# Exploring a nanobody interface, one mutant at a time

The target is an NTP transferase domain-containing protein from Taibaiella.

Target sequence: MTDPSCIGIVVCGGQSRRMGQDKSLMIYHELPQRYHLAAMLQSCCNKVLLSLNPVQEDNSAYPVLVDAAPYHYAGPAAALLTASAAFPGRDFLLLGCDYPLLDEQELHRFIKTLQQQTIAAAFYNEAAGLYEPLLAYYSAAAAHLLHAQYLEGQSSLQRLLHKVGADRYFPGHSDTIFSADNPDAARQARVLLAQRKKGGDLQ

Starting nanobody, numbered sequentially along the chain: EVQLVESGGGLVQAGGSLRLSCAASGSFGSIRKMGWYRQAPGKQRVVVASITSSGSIYYSNSVKGRFTISRDNAKNTVYLQMNSLKPEDTAVYYCWLTDSSFDVYWGQGTQVTVSS

A model of the two together, with the target as the first chain:
């Protein structure tokens, strides 16, 4: 499914207390992570947005979607709930900023696994036995179900993915899903990126 | 059918000034933000300045104090007054806007060259 009607969302929301700074503005490549990922999504989506919480700002030309008030307490699900409300009937591709090792080749491989009937699909962390909900595709049907669950008091994207039996995508490089969610992990991510440059053809 | 037309670029001596203009026309939603990016040879396009529909202004550190962004809401036009120009300011300058439909539109770019 390389359908340009799928909306790409870079999830920038929330400063991690463990990181001590806005993770979406950290630089692992040439650009702050939010812009690096947005540029990557533009290769496969006609519309790409930055999803921000209400206290974040963005000075770039990328369109911004700020978490809507009904969803301020929904955690990571706020991005999808807000996007679904703004774009009824659309499908979404969500990229979180914690995955500095994701590259365009891996993203395109993931997208090629999607089919018309796919309700949701996500990178799968075999070691943890869990989906990566912010490296994931959510159809309009999945977003609709999330909204129904949210009205019943549930906002977990992980639970949604399990409930719909989301497709499990196993990345070609297992370190693709390495999460840089604290300063030590960010340093390790930079080491891993440097090793990819020495050992091979990083694009 | 949305068109952003830049004007005002050119060649100028270091220490000089230029004023860029960008007029937006066509079918777009209510403007949320307008601004300027620049791209120097061999470099990626970077933000220079932006202004929101409410009047909030941003400048990158490299131009703060030398450049002034302003807009004319009635004409859907954004301006960039560039003073105390340096050779490092040499780039293609692109105007852009985002609108209430979450679309972004770009101008074709105008060359600014600052000679030493």
């Amino acid at each position: 499914m390389t359908d340009p009607s799928c909306i790409g969302i870079v999830v920038c929301g929330g400063q991690s207390r463990r990181m001590g700074q806005d993770k979406s503005l950290m630089i692992y490549h040439e650009l702050p992570q939010r812009y690096h990922l947005a540029a990557m999504l533009q290769s496969c989506c006609n519309k790409v947005l930055l999803s921000l919480n209400p206290v974040q700002e963005d000075n770039s030309a990328y369109p911004v979607l700020v978490d809507a008030a009904p969803y301020h307490y929904a955690g990571p699900a706020a991005a999808l709930l807000t996007a679904s409300a703004a774009f009824p009937g659309r499908d979404f591709l969500l990229l979180g900023c914690d995955y500095p090792l994701l590259d365009e080749q891996e993203l395109h491989r993931f997208i090629k696994t999607l089919q018309q009937q796919t309700i949701a699909a996500a990178f799968y962390n075999e070691a943890a036995g869990l989906y990566e909900p912010l490296l994931a595709y959510y159809s309009a049907a999945a977003a609709h179900l999330l909204h129904a669950q949210y009205l019943e008091g549930q906002s977990s994207l992980q639970r949604l993915l399990h409930k719909v039996g989301a497709d499990r995508y196993f990345p070609g490089h297992s370190d693709t899903i390495f999460s840089a969610d604290n300063p030590d992990a960010a340093r390790q991510a930079r080491v891993l990126l440097a090793q990819r440059k020495k050992g091979g053809d990083l694009q | 059918e949305v068109q952003l037309v830049e004007s005002g670029g050119g060649l100028v001596q270091a220490g000089g000034s230029l004023r860029l203009s960008c007029a937006a026309s066509g079918s777009f939603g209510s403007i949320r933000k307008m601004g300027w990016y620049r791209q120097a040879p061999g470099k990626q396009r970077v933000v220079v300045a932006s202004i929101t529909s409410s009047g909030s202004i941003y400048y990158s550190n490299s131009v703060k104090g030398r450049f002034t962004i302003s807009r004319d809401n009635a004409k859907n036009t954004v301006y960039l007054q560039m003073n105390s120009l340096k050779p490092e300011d040499t780039a293609v300058y692109y105007c852009w806007l985002t609108d209430s439909s979450f679309d972004v539109y770009w101008g074709q770019g105008t060359q600014v060259t600052v000679s030493s």

All structures and binding effects described here are computed, not measured.

## 1. S50→D and S101→D

The binder's S50, in CDR2, grazes target N59, while S101, in CDR3, forms a backbone hydrogen bond with target K47. Would making both aspartate change predicted binding?

Result: Yes, it is much weaker, and no reliable complex emerges. Added negative charge may be unwelcome, but either replacement could be responsible. The starting design remains the current lead.

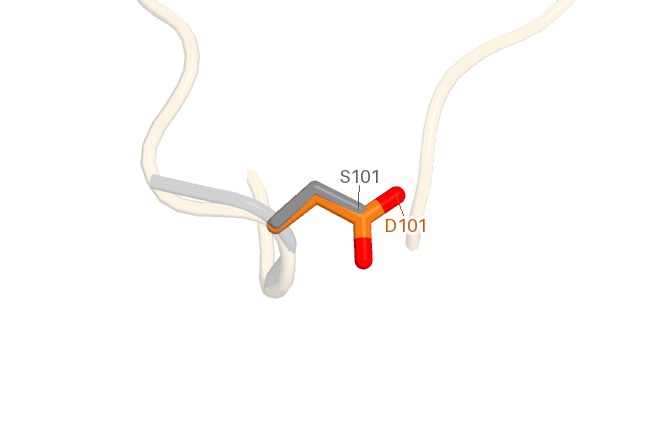
S101→D overlaid on the earlier pose, with the old side chain gray and the new one orange; target residues, blue in these close-ups, are too distant to appear. Only one of the repeated predictions is pictured each time, with dashes for its possible hydrogen bonds; the description keeps to bonds found in a majority of the models.

## 2. S101→Y

This mutant changes only S101, whose link to target K47 is a backbone hydrogen bond. Does tyrosine improve predicted recognition?

Result: No; recognition is essentially unaffected, and the replacement is not kept. Y101 makes the same bond, which plausibly depends little on the side chain.

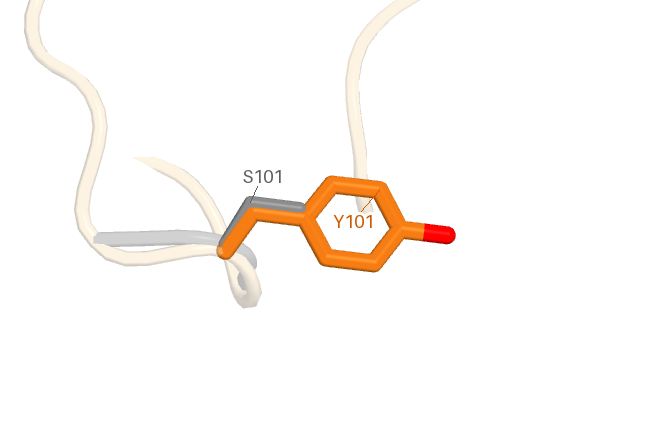
S101→Y, with no target residue near enough to draw.

## 3. W96→M and F102→Y

In CDR3, W96 rests against target S60 and A61. F102 nestles among target L49, V64, L65 and F87 and has a backbone hydrogen bond to K47. With methionine at 96 and tyrosine at 102, how well is the binder expected to bind?

Result: Probably far less well, with no dependable pose, so both are dropped. Methionine gives up a broad ring, and tyrosine brings a hydroxyl to a greasy patch; either could hurt.

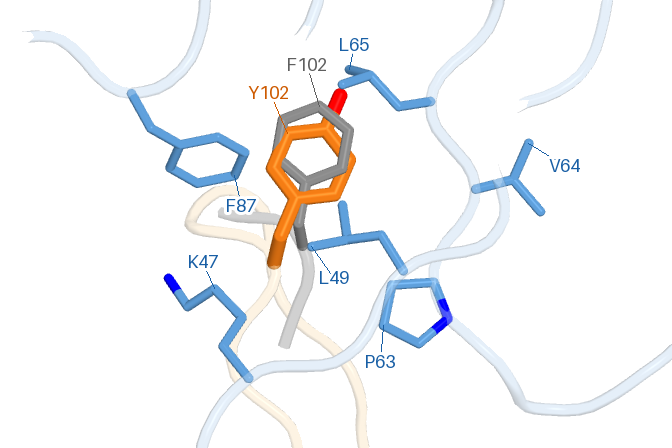
F102→Y beside target K47, L49, P63, V64, L65 and F87.

## 4. D103→L

The binder's D103, in CDR3, forms a salt bridge with target K47. What verdict would you give leucine here?

Result: Unfavourable; predicted binding goes down, and aspartate stays. L103 only brushes target K47 and P63. Framework Q44 gains packing against target E30, but F102 loses its backbone bond to K47. The acid probably helps hold this stretch of CDR3 in place.

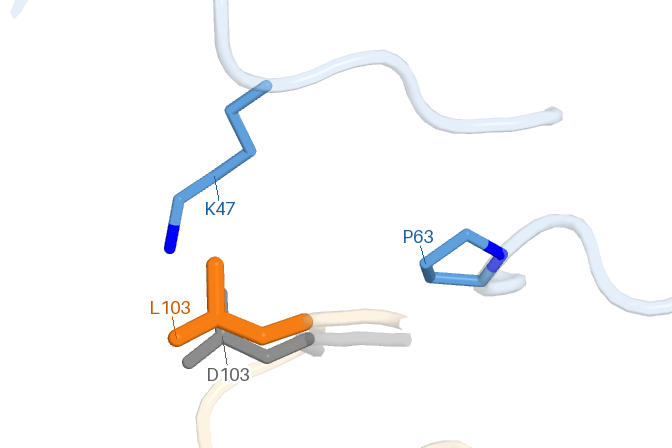
D103→L with target K47 and P63.

## 5. S50→D and F102→W

S50 lies at the fringe of target N59, and F102 occupies the hydrophobic patch around target L49, V64, L65 and F87. Would aspartate and tryptophan, respectively, alter modelled binding?

Result: Yes, it becomes far weaker, with no convincing placement, and the mutant is discarded. Tryptophan may be too large, but S50→D also appeared in the unsuccessful first mutant and could be the cause.

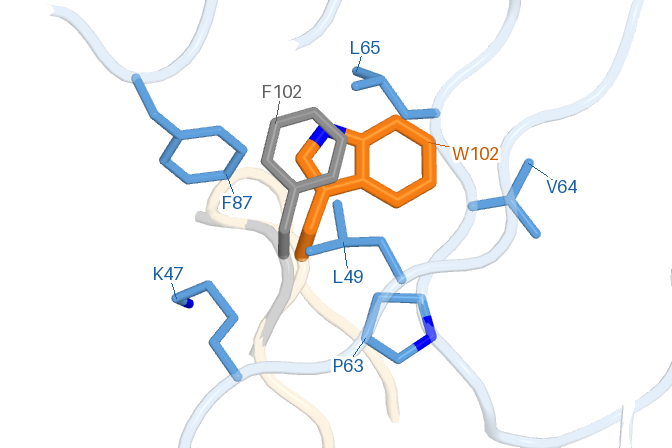
F102→W superimposed on the earlier pose, near target K47, L49, P63, V64, L65 and F87.

## 6. S50→G and V104→I

S50 makes slight contact with target N59, while V104, in CDR3, sits against target A61 and P63. Does removing the serine side chain while enlarging the valine improve predicted recognition?

Result: No, recognition worsens sharply, and the pose becomes uncertain. Glycine might loosen the binder's local structure, or isoleucine might crowd the target loop. Neither is kept.

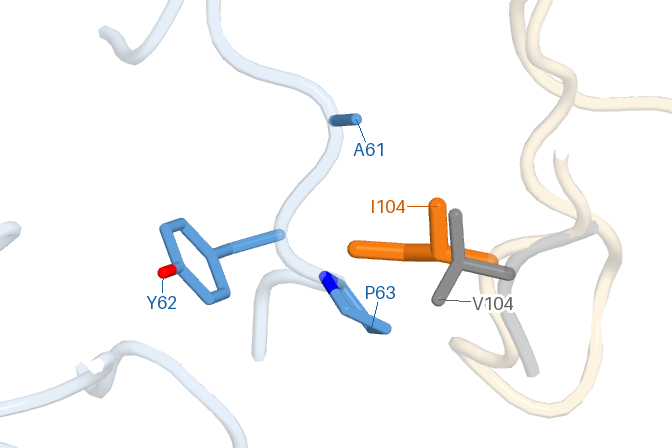
V104→I laid onto the earlier pose, with target A61, Y62 and P63.

## 7. R32→N and W96→T

R32, in CDR1, just reaches target V64, and W96 covers target S60 and A61. After swapping them for asparagine and threonine, how well should the binder bind?

Result: Probably much less well; the prediction settles on no trustworthy complex, and the current lead stands. Both mutants lacking W96 fare badly, suggesting that its ring matters, though each carries a second replacement.

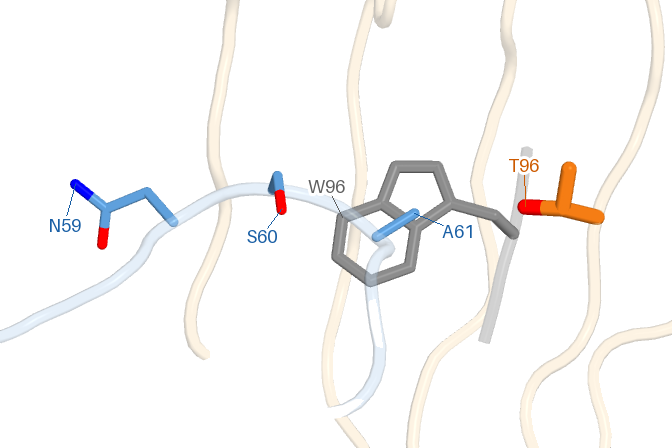
W96→T near target N59, S60 and A61.

## 8. Y58→F

The binder's Y58, in CDR2, leans on target N59. How would you judge phenylalanine, which lacks only the hydroxyl?

Result: Neutral; computed binding is about flat, and tyrosine stays. F58 meets N59 too, so the ring seems sufficient for this contact.

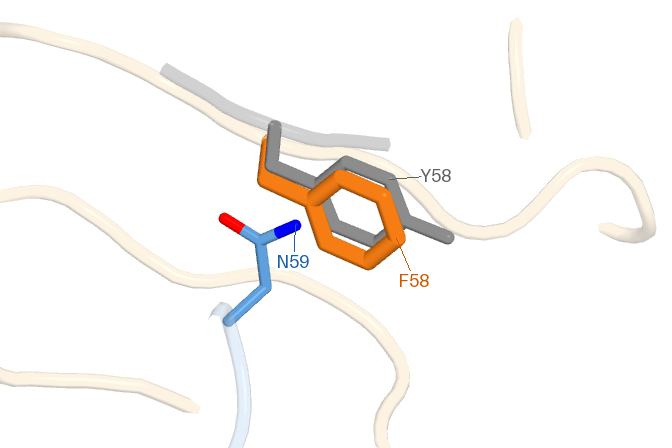
Y58→F next to target N59.

## 9. T98→I

T98, in CDR3, lies against target P63. Would the larger, nonpolar isoleucine leave the binder binding any differently from the current lead?

Result: No, essentially no differently in the prediction, so it is not adopted. I98 touches both target A61 and P63. However, V104 loses A61, and F102 loses its contact with target V64 and its backbone bond to K47. The gain and losses may cancel.

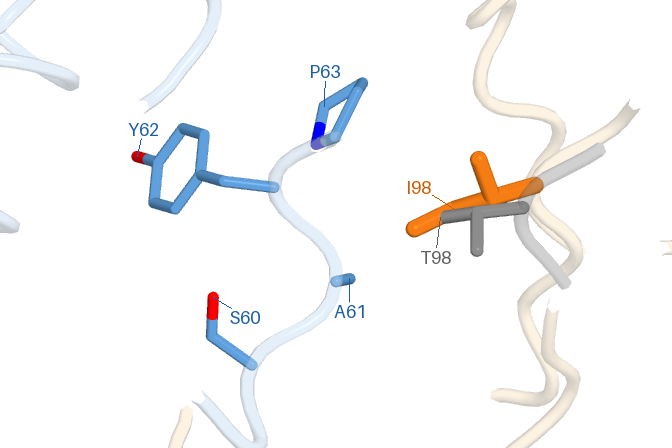
T98→I alongside target S60, A61, Y62 and P63.

## 10. Y58→N and F102→Q

The binder's Y58 contacts target N59, and F102 fits against target L49, V64, L65 and F87. Does exchanging both rings for polar amides improve predicted recognition?

Result: No, recognition is far worse, without a credible binding mode, and both rings stay. Glutamine seems ill suited to the hydrophobic patch, although losing the ring at 58 may contribute.

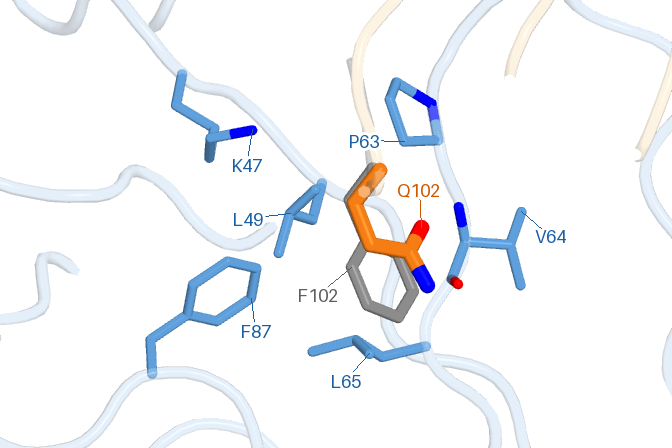
F102→Q among target K47, L49, P63, V64, L65 and F87.

## 11. F102→N

Here F102 changes alone, giving up the ring that meets target L49, V64, L65 and F87. With asparagine in its place, how well is the binder predicted to bind?

Result: Probably far less well, and no firm pose is found. This rejected mutant isolates the position: a small polar side chain apparently cannot supply the hydrophobic packing of phenylalanine.

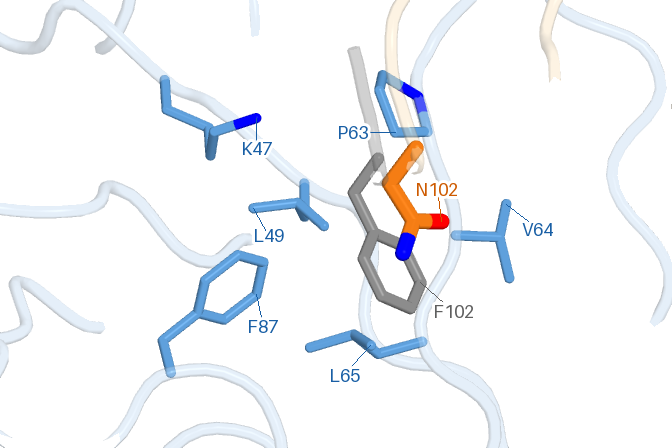
F102→N with target K47, L49, P63, V64, L65 and F87.

## 12. V104→L

The binder's V104 touches target A61 and P63. What is your verdict on leucine, which is also nonpolar but longer?

Result: Unfavourable; modelled binding falls, and valine is retained. L104 reaches the same residues, but framework Q44 loses its hydrogen bond to target E30. Extra bulk may nudge the binder out of position, which would also fit the earlier mutant containing isoleucine.

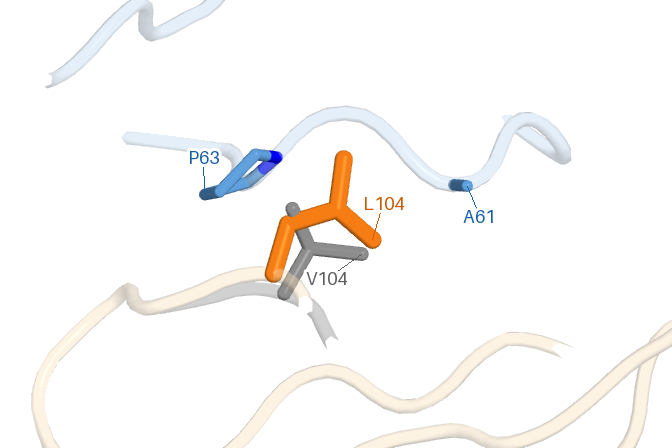
V104→L against target A61 and P63.

## 13. R32→K and D103→E

R32 skims target V64, and D103 pairs with target K47. Would these replacements, which both preserve charge, change predicted binding?

Result: Yes, it is stronger, and this mutant becomes the current lead. E103 keeps the salt bridge, while K32 has no lasting target contact. The binder's K33 and S50 gain hydrogen bonds to the backbones of target Y62 and N59, respectively. T98 picks up target A61, and F102 loses L49. A longer acid may let the binder settle better against the target loop, but the two replacements cannot be credited separately.

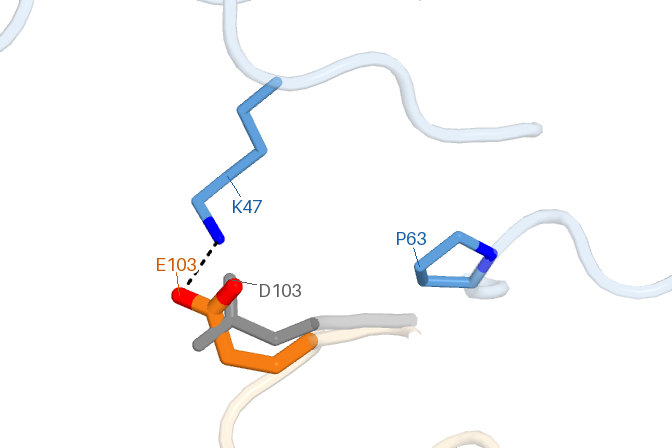
D103→E with target K47 and P63.

## 14. T98→H

In the current lead, T98 rests on target A61. Does histidine confer better predicted recognition?

Result: No, recognition worsens greatly, and threonine stays. H98 hydrogen-bonds to the backbone of target A61 and contacts P63, while F102 gains target L49 and P63. Yet K33 loses a salt bridge to target D58 and its bond to Y62, and S50 loses its bond to N59. The ring may displace the loop in a way that isoleucine does not.

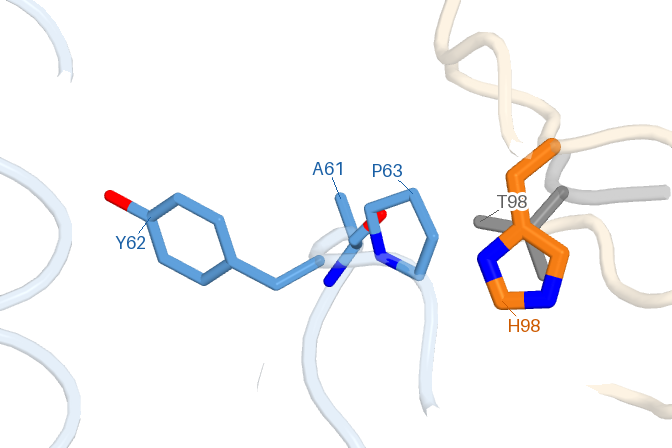
T98→H beside target A61, Y62 and P63.

## 15. F102→E

F102 now contacts target V64, L65 and F87, with its backbone bond to K47 intact. After replacement with glutamate, how well would you expect the binder to bind?

Result: Probably much less well, with no reliable docking, so phenylalanine stays. Burying a charge among nonpolar residues is costly, and nearby K47 apparently cannot compensate.

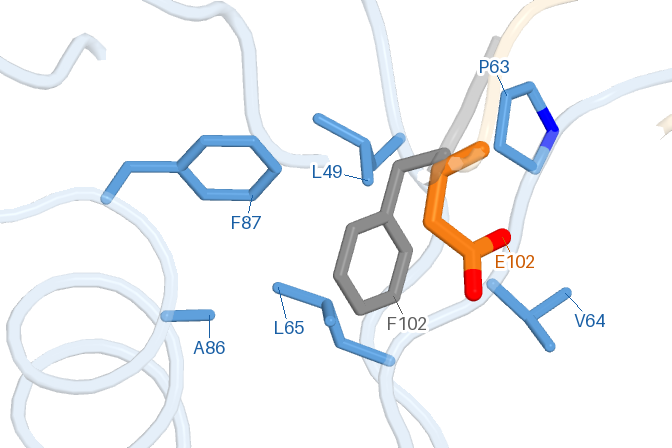
F102→E near target L49, P63, V64, L65, A86 and F87.

## 16. K33→Q

K33, in CDR1, hydrogen-bonds to the backbones of target D58, S60 and Y62 and forms a salt bridge with D58. What verdict would you give neutral glutamine?

Result: Strongly unfavourable; predicted binding drops, no clear pose remains, and lysine is kept. Glutamine can donate hydrogen bonds, but probably lacks the reach and charge needed to gather these groups together.

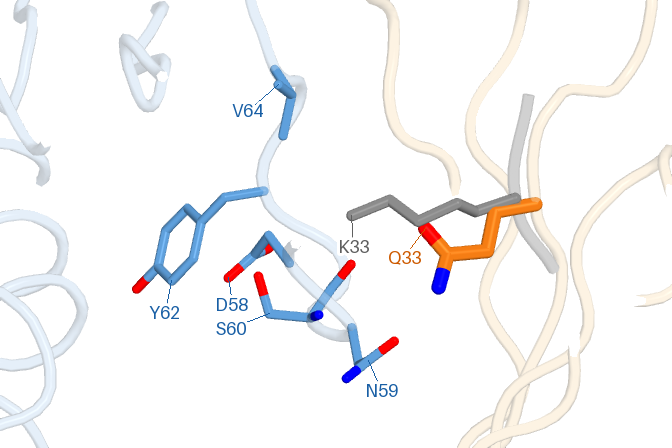
K33→Q with target D58, N59, S60, Y62 and V64.

## 17. S101→R

In the current lead, S101 has only a glancing contact with target K47. Would arginine leave the binder binding any differently?

Result: Yes, more strongly in the prediction, and the replacement is carried forward. R101 likewise only grazes K47, so its direct contacts do not explain the gain. An effect on CDR3 shape or overall charge is possible.

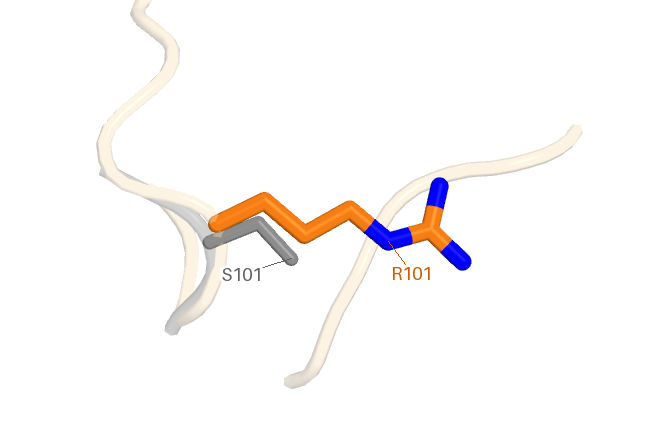
S101→R, with no target residue close enough to show.

## What the target wants from a binder

The best design combines R32→K, S101→R and D103→E. It is predicted to bind far better than the starting nanobody, with moderate confidence in the modelled interface.

Final sequence: EVQLVESGGGLVQAGGSLRLSCAASGSFGSIKKMGWYRQAPGKQRVVVASITSSGSIYYSNSVKGRFTISRDNAKNTVYLQMNSLKPEDTAVYYCWLTDSRFEVYWGQGTQVTVSS

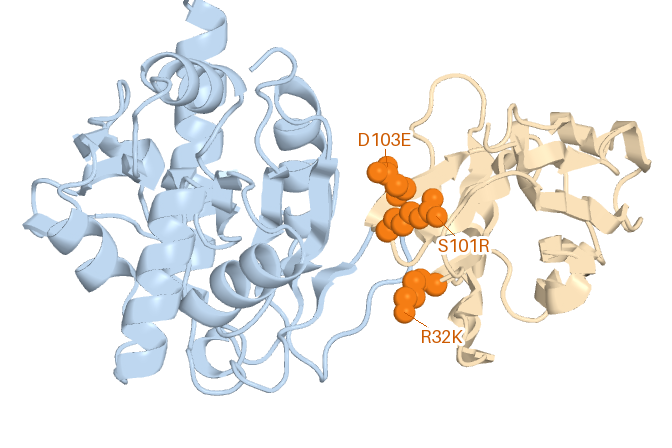
The final complex, with the target pale blue, the binder pale orange and side chains that differ from the start as orange spheres.

The predictions favor two anchors on the binder: phenylalanine at 102, against target L49, V64, L65 and F87, and lysine at 33, engaging the target loop at D58, S60 and Y62. Polar or acidic replacements at 102 and glutamine at 33 are best avoided. Tyrosine and tryptophan at 102 also fare poorly, though only tested in pairs.

Around target S60 to P63, the modelled interface relies on close packing by the binder's Y37, W96, T98, V104 and W106. The predictions support valine over leucine at 104, and threonine or isoleucine over histidine at 98. Evidence for keeping W96 and S50 comes only from double mutants. Framework Y37, W106 and Q44, which bonds to target E30, are never varied.

At the edges, the predictions favor an acid at binder position 103 to meet target K47, with glutamate doing best in the company of K32. Either tyrosine or phenylalanine serves at 58 against target N59, and arginine is preferred at 101 despite its slight contact. Throughout, a new contact is worth judging by what it costs the rest of the interface.